User: Here are the two chains, numbered along each sequence.
Target, a bacterial YolD-like protein: MSDRARQFMPFSPLKGYYDLIEKCERIKEPKIELTEDMLEIISQKLNKIEKGIMIKVKYYDVDSYVEIEGMISNIDKIYNNLTVIKTVIKFEDIYDISFV
Starting binder, an 89-residue minibinder: SPGLGGAGEEELEAMRKAEERAKIPLPFAQRVLAKLMATKDPAAARYYMDSMDDMREYYEEQRGLLSPEMQRKLDAVFAEYERVKRALQ

Structure prediction before any mutation:
């Protein structure tokens, strides 16, 4: 079911229903193995990140890819992760990252 | 002046960097707040609040480096966010 169906129900008694649909609509997918060239491109971008920079990041989350857009609130280069919108993202799980 | 170059130059550069960075997140924060006000989905609301909280915390740290005009704009956005957040409780 598409998110456009929600646009036609402004006073929806289906609030819990939309939450369940969003959860159930998450399609499981295998983690994509990146080539060395793709990993180098991501590594070059990660060398440029700083706290306070706006990014858009697509990453593997448990069983599927998720995309979020927000401000980097933390970078941990010892454990190789960054934090956006209270979400800790391991560098190894990043498929694509771009600057907003 | 060469006598002030190290400390003064570093502070001026930090102020320029902070001000320039704030130009991108300011309209982003305004957009996120508008989405928070418009949504009826509690998961979406939580996501937008987390984004607003991150940006507020960062700009509280950066406040002293920003122009008074930028401070006013950011203060207005986050003051409205607090009113909206209180109304959602």
């Amino acid at each position: 079911m598409s998110d456009r169906a929600r646009q036609f129900m402004p006073f929806s008694p289906l609030k819990g229903y939309y939450d369940l649909i969003e959860k159930c609509e998450r399609i499981k997918e295998p983690k994509i193995e990146l080539t060395e060239d793709m990993l180098e491109i991501i590594s070059q971008k990660l060398n440029k990140i700083e706290k306070g920079i706006m990014i858009k990041v697509k990453y593997y989350d448990v069983d599927s890819y998720v995309e979020i857009e927000g401000m980097i609130s933390n970078i941990d280069k010892i454990y190789n992760n960054l934090t956006v919108i209270k979400t800790v993202i391991k560098f190894e799980d990043i498929y694509d990252i771009s600057f907003v | 002046s060469p006598g002030l170059g190290g400390a003064g130059e570093e502070e001026l550069e930090a102020m320029r960097k902070a001000e320039e960075r704030a130009k991108i997140p300011l309209p982003f924060a305004q957009r996120v707040l508008a989405k928070l006000m418009a949504t009826k989905d509690p998961a979406a609301a939580r996501y937008y609040m987390d984004s607003m909280d991150d940006m507020r915390e960062y700009y509280e740290e950066q406040r002293g480096l920003l122009s008074p005009e930028m401070q006013r704009k950011l203060d207005a956005v986050f003051a409205e966010y607090e009113r909206v957040k209180r109304a959602l409780q």
Where on the target does the binder sit?

Expert: In the predicted complex, two binder helices lie against strand residues G52, I53, M54, E69, G70, M71 and S73 of the target, and against loop residues E50, K51, I85, K86 and V100. So the site mixes a greasy patch, centred on the methionines and isoleucines, with charges of both signs: acidic E50 and E69, basic K51 and K86. Nothing has been tested in a lab. The structures are computed, and each effect is called from how a structure prediction model scores the interface.

User: Start with R to K at position 21 in helix 1, together with D to N at position 50 in helix 2. Would this mutant bind the target better or worse than the starting design?

Expert: Better than the starting design, by the prediction, so K21 and N50 become part of the baseline. The binder's R21 packs on E50 and I53 of the target and forms a salt bridge with E50. In the shifted pose, K21 has no steady contact. N50 still packs on the target's I85 and K86, as D50 does, while the binder's I24 loses its packing on M54. These contacts do not explain the gain, and the two substitutions can't be credited separately.

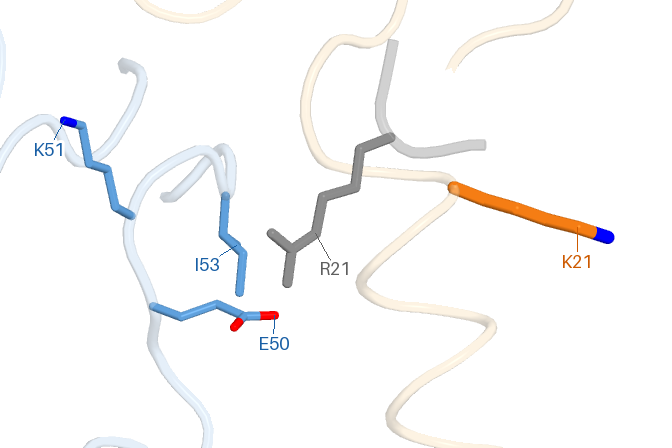
Close-up of R21K, with the old side chain in gray, the new one in orange, and target residues E50, K51 and I53 in blue. Each close-up shows one of several predicted models, with close polar atoms joined by dashes; the text follows the consensus of the predictions, so the two can differ.

User: Next, F to L at position 28 in helix 1, with E to D at position 61 in helix 2. Is that bad news for binding?

Expert: Yes, bad news, and the predicted drop is large. The baseline stays as it is. The binder's F28 packs on M54, E69 and G70 of the target. In the mutant the binder takes up a different pose, where L28 touches Q44, K45 and F99 instead. D61 also loses the salt bridge that E61 makes with the target's K51. Leucine is smaller than phenylalanine and not aromatic, which may leave the original pocket poorly filled, but the substitutions were made together.

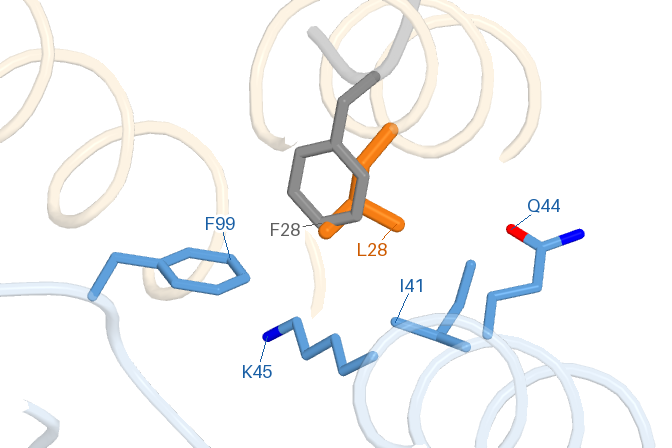
Close-up of F28L, the old binder laid onto the new pose, with target residues I41, Q44, K45 and F99.

User: What about P to E at position 2, in the N-terminal loop, plus Y to L at position 58 in helix 2? Would this mutant bind less well than the baseline?

Expert: Yes, much less well, according to the model. P2 has no steady contact with the target, whereas the binder's Y58 packs on K51, G52 and M71. The mutant has no reliably predicted placement, so its new contacts can't be read. A likely reason is that leucine lacks the tyrosine's aromatic ring and reach. The baseline is unchanged.

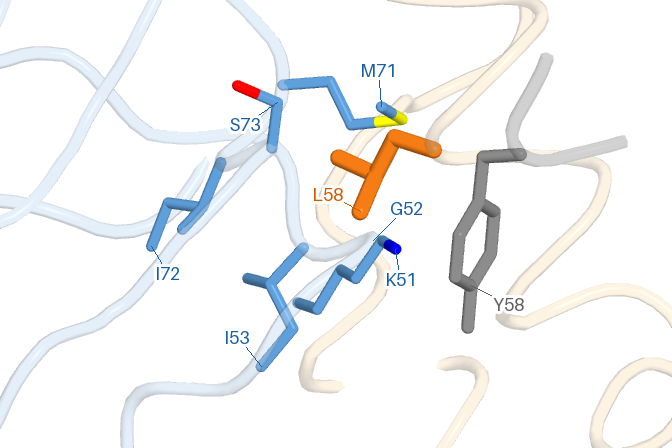
Close-up of Y58L, the variant laid onto the earlier design's pose, with target residues K51, G52, I53, M71, I72 and S73.

User: Now K to R at position 23 in helix 1, and M to E at position 55 in helix 2. Better or worse than the baseline?

Expert: Worse than the baseline, by a wide predicted margin, so neither is kept. In the baseline, the binder's K23 packs on E50 and G52 of the target and pairs with E50 in a salt bridge, while M55 packs on M54 and M71. The model gives no trustworthy pose for the mutant. R23 would keep the positive charge, so the likelier problem is E55, a charged side chain facing two methionines. That remains an inference, since neither substitution was tried alone.

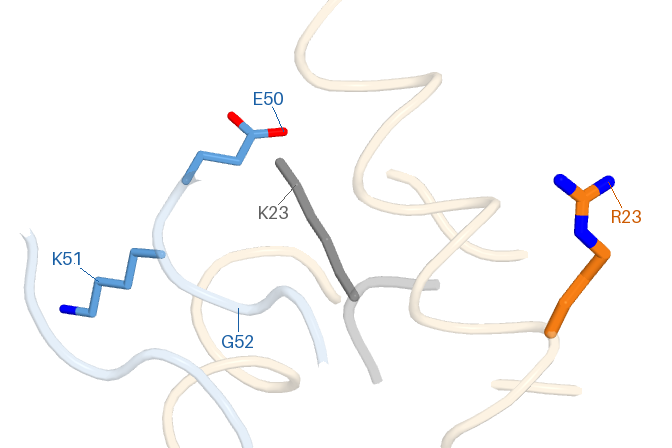
Close-up of K23R, the variant laid onto the earlier design's pose, with target residues E50, K51 and G52.

User: Both of the next pair are in helix 1: E to M at position 19 and R to A at position 31. Is this bad news?

Expert: Yes, and severely so in the prediction; the baseline stands. The binder's E19 sits near the target's E50, a like charge, so removing it might look helpful. R31, though, makes a salt bridge with the target's E69, and alanine has no charge to replace it. That loss may matter most, but the mutant's placement is too uncertain to show it.

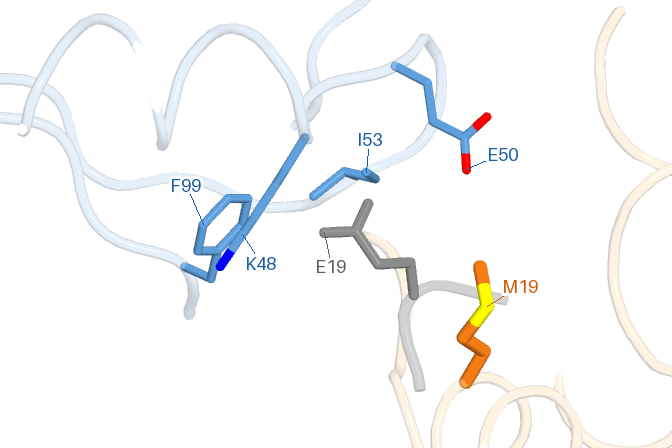
Close-up of E19M, the variant laid onto the earlier design's pose, with target residues K48, E50, I53 and F99.

User: Take P to E at position 2 again, this time with Y to K at position 47 in helix 2. Would the mutant bind less well than the baseline?

Expert: Yes, far less well, as modelled, and the baseline is kept. The binder's Y47 packs on I68 and I85 of the target, while P2 touches nothing steadily. No dependable pose comes out for the mutant. Lysine probably suits this spot poorly because it sets a charge against two isoleucines.

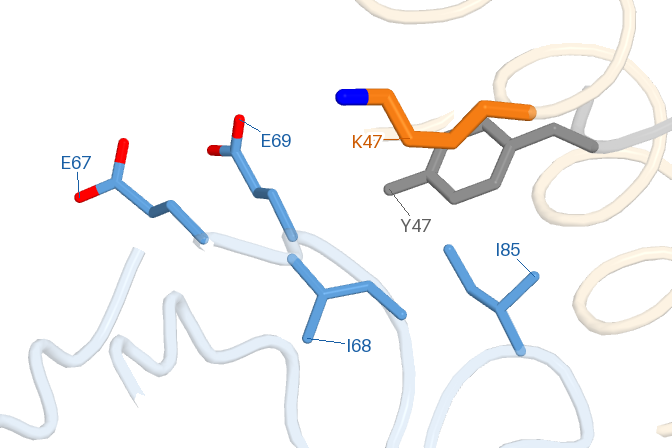
Close-up of Y47K, with target residues E67, I68, E69 and I85.

User: Suppose N goes back to D at position 50, and D becomes N at position 54, also in helix 2. Better or worse?

Expert: Worse than the baseline, and by a lot in the prediction, so N50 and D54 stay. D50 does gain a salt bridge with the target's K86. But the binder's D54 already makes one there, along with a hydrogen bond to the backbone of I85. N54 gives up both, packing on M71 and hydrogen bonding to S73 instead. The pose shifts: the binder's Y47 loses I68, and A43 picks up Y18. One reading is that a neutral asparagine can't replace the charge pairing at position 54.

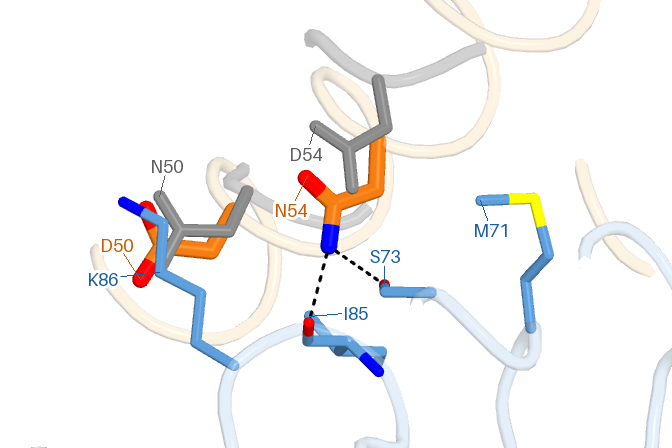
Close-up of D54N and N50D, the old binder laid onto the new pose, with target residues M71, S73, I85 and K86.

User: How about E to P at position 19 and Y to T at position 58? Is that bad news?

Expert: Yes, very bad news on the model's account, and the baseline holds. E19 lies near the like-charged E50 of the target, and Y58 packs on K51, G52 and M71. The mutant's pose is not predicted with any confidence. Threonine is much smaller than tyrosine and has no ring, so it probably can't cover the same surface. How much the proline adds is unknown.

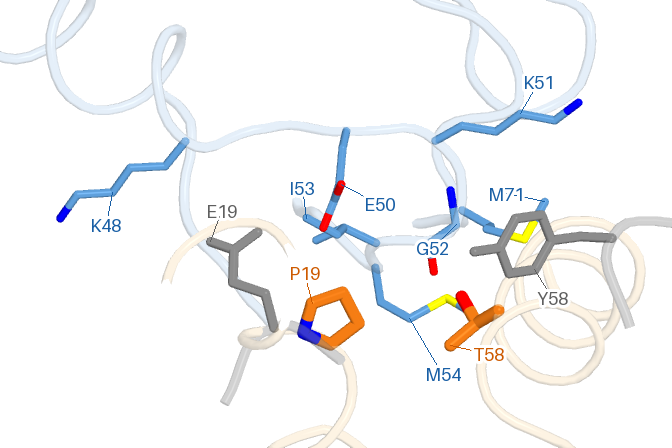
Close-up of Y58T and E19P, the variant laid onto the earlier design's pose, with target residues K48, E50, K51, G52, I53, M54 and M71.

User: Then M to I at position 15 in helix 1, with E to M at position 61 in helix 2. Would this mutant bind less well than the baseline?

Expert: Yes, far less well, if the prediction holds, and neither is adopted. The binder's M15 has no steady target contact, but E61 forms a salt bridge with the target's K51. Methionine carries no charge, so that pairing can't form, which may account for part of the drop. No reliable pose is available to confirm it.

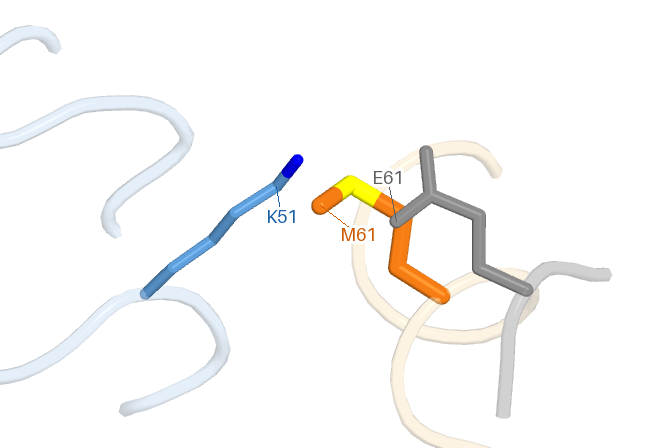
Close-up of E61M, the variant laid onto the earlier design's pose, with target residue K51.

User: Next come F to H at position 28 and Y to S at position 58. Better or worse than the baseline?

Expert: Worse than the baseline, with a large predicted loss, so F28 and Y58 remain. Both are contact residues: F28 meets M54, E69 and G70 of the target, and Y58 meets K51, G52 and M71. The mutant's placement can't be trusted. The likely common thread is lost greasy surface, since histidine is more polar than phenylalanine and serine is tiny beside tyrosine.

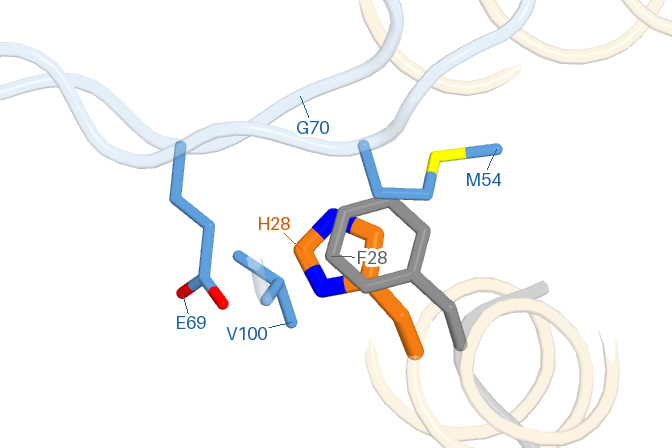
Close-up of F28H, the variant laid onto the earlier design's pose, with target residues M54, E69, G70 and V100.

User: Now K to N at position 23 and N to H at position 50. Is this bad news for binding?

Expert: Yes, it is predicted to be bad news, a clear loss though not among the most severe. The baseline carries on. N23 drops the contacts that K23 makes with E50 and G52 of the target, including the salt bridge with E50. H50 keeps K86 but loses I85. The shifted pose does let the binder's I24 pack on M54. Losing the positive charge opposite E50 is a plausible cause.

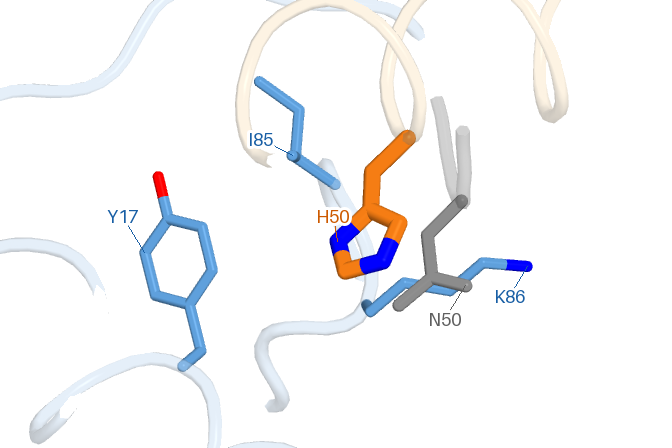
Close-up of N50H, with target residues Y17, I85 and K86.

User: The same two positions again, with K to E at 23 and N to S at 50. Would this one bind less well than the baseline?

Expert: Yes, much less well, the model suggests, and the baseline is retained. E23 has no steady contact, and S50 leaves I85 and K86 to pack on the target's P13. The pose shifts, the binder's Y47 gains Y17, and D54 loses its hydrogen bond to the backbone of I85. Glutamate puts a negative charge where K23 pairs with the negative E50, so repulsion probably contributes.

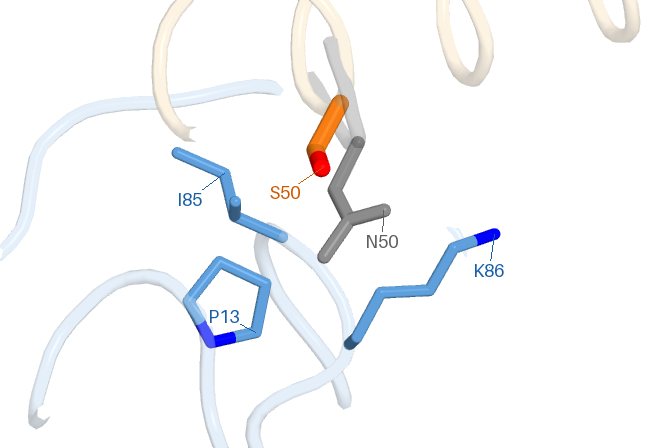
Close-up of N50S, with target residues P13, I85 and K86.

User: What of I to P at position 24 in helix 1, with E to D at position 61? Better or worse?

Expert: Worse than the baseline, a plain predicted loss, so both substitutions are dropped. The binder's I24 has only a marginal contact with the target's M54, and P24 has none. D61 loses the salt bridge with K51. Aspartate has the same charge as glutamate but is shorter, so it may not reach. Proline also tends to disturb a helix, and the pair can't be separated.

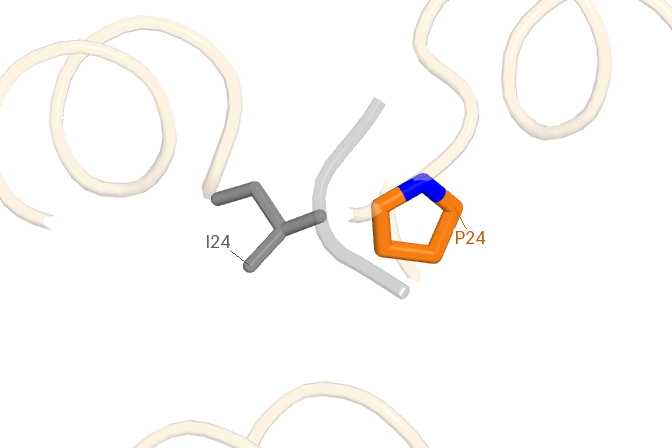
Close-up of I24P, the old binder laid onto the new pose, with no target residue close enough to be drawn.

User: Consider P to Y at position 2 with F to M at position 28. Is that bad news?

Expert: Yes, and the expected loss is large, so the baseline keeps both original residues. P2 makes no steady contact, while F28 packs on M54, E69 and G70 of the target. Methionine is greasy but has no aromatic ring, which may be what this spot misses. The model doesn't settle on a pose that would show where M28 goes.

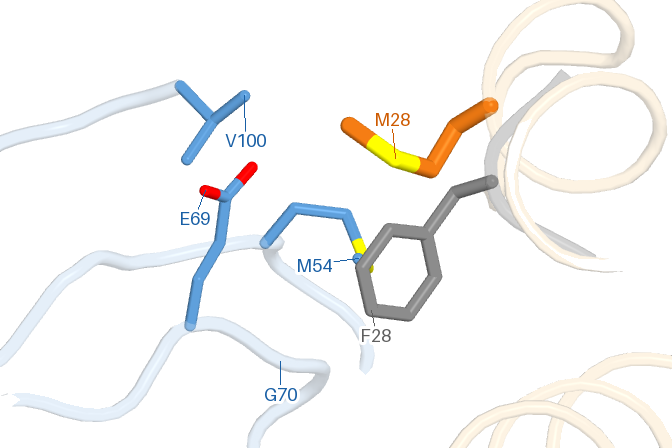
Close-up of F28M, with target residues M54, E69, G70 and V100.

User: Y to K at position 47 comes up once more, now with P to G at position 2. Would this mutant bind less well than the baseline?

Expert: Yes, far less well by the computed ranking, and the baseline is unaltered. The binder's Y47 again stands to lose its packing on I68 and I85 of the target, and the mutant's pose is again unreliable. The result is equally poor with glycine or glutamate at position 2, which points to K47 as the likelier cause.

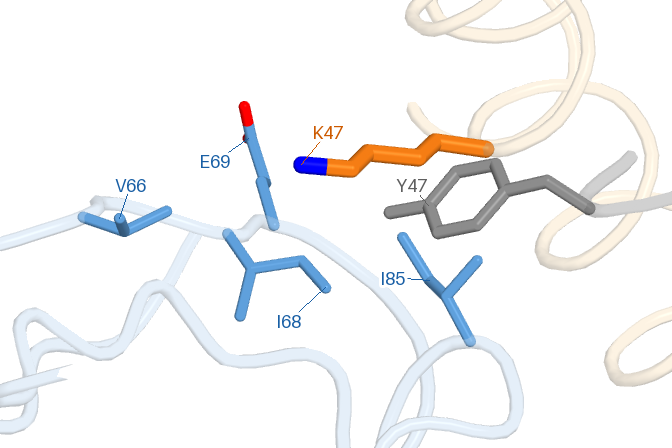
Close-up of Y47K, with target residues V66, I68, E69 and I85.

User: And E to R at position 19 with D to N at position 54? Better or worse than the baseline?

Expert: Worse than the baseline, with another steep predicted fall, so E19 and D54 stay. R19 would swap a like charge near the target's E50 for an opposite one, which sounds favorable. N54, however, lacks the charge that D54 uses in its salt bridge with K86, and that may outweigh any benefit. With no firm pose, this stays a guess.

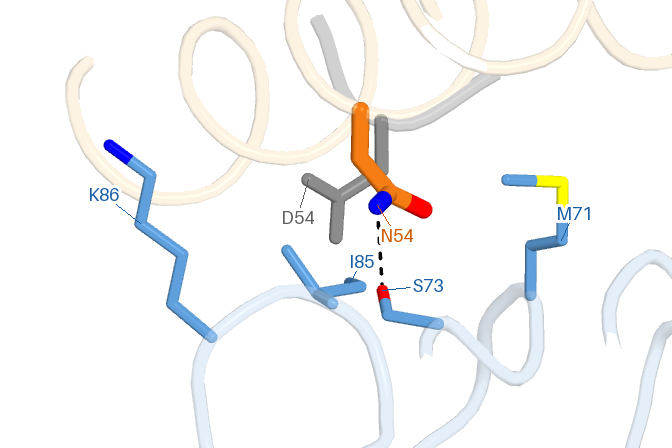
Close-up of D54N, with target residues M71, S73, I85 and K86.

User: Then L to A at position 4, in the N-terminal loop, and P to Q at position 25 in helix 1. Is this bad news?

Expert: No, it's good news: the mutant is predicted to bind better, and A4 and Q25 join the baseline. Neither L4 nor A4 has a steady target contact. Q25 still packs on the target's M54, as P25 does. With a shift in pose, the binder's K21 gains a hydrogen bond to the backbone of K51, and I24 packs on M54. Those added contacts fit the gain, but they don't show which substitution brings it.

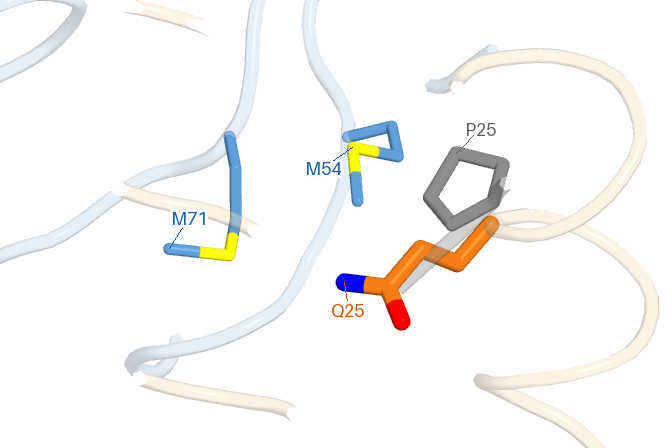
Close-up of P25Q, with target residues M54 and M71.

User: Which design is best overall?

Expert: That last mutant, which carries R21K, D50N, L4A and P25Q. It is predicted to bind better than the starting design, through an interface the model is confident in. K21 now forms a salt bridge with the target's E50 as well as its hydrogen bond to K51.
Final binder: SPGAGGAGEEELEAMRKAEEKAKIQLPFAQRVLAKLMATKDPAAARYYMNSMDDMREYYEEQRGLLSPEMQRKLDAVFAEYERVKRALQ

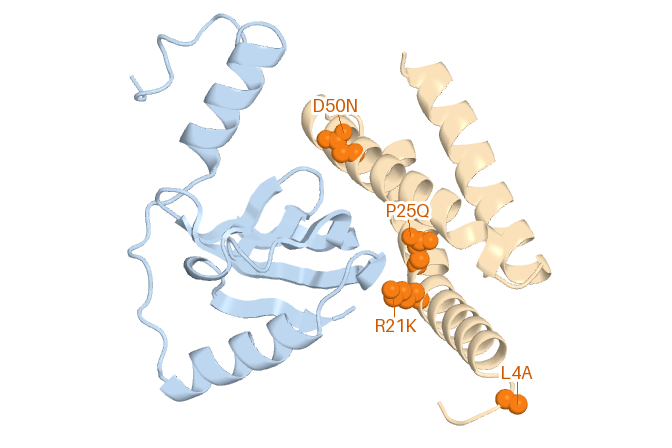
The whole final complex, with the target in pale blue, the binder in pale orange, and the side chains that differ from the start as orange spheres.

User: So what does this target want from a binder?

Expert: The predictions favor large aromatic side chains at three binder positions. F28 covers M54, E69 and G70 of the target, and leucine, histidine and methionine there all come with large losses. Y58 covers K51, G52 and M71, and leucine, threonine and serine fare no better. Y47 lies on I85, where lysine does badly twice. M55, against M71, looks like a place for a greasy residue rather than an acid.

Around these, charges should oppose the target's. Lysines at 21 and 23 suit E50, and both asparagine and glutamate at 23 accompany losses. An acid at 54 suits K86, glutamate at 61 suits K51, with aspartate perhaps too short, and a base at 31 may help by E69. At position 50, asparagine is in the best design, while histidine and serine appear only in weaker mutants. Position 25 tolerates glutamine.

What to avoid, then, is shrinking the aromatics, putting charge against the greasy patch, or removing a charge that has a partner. Proline within helix 1 also looks risky. Nearly all of this rests on paired substitutions, so the lessons for single positions are inferences, firmest where several different replacements all fall short.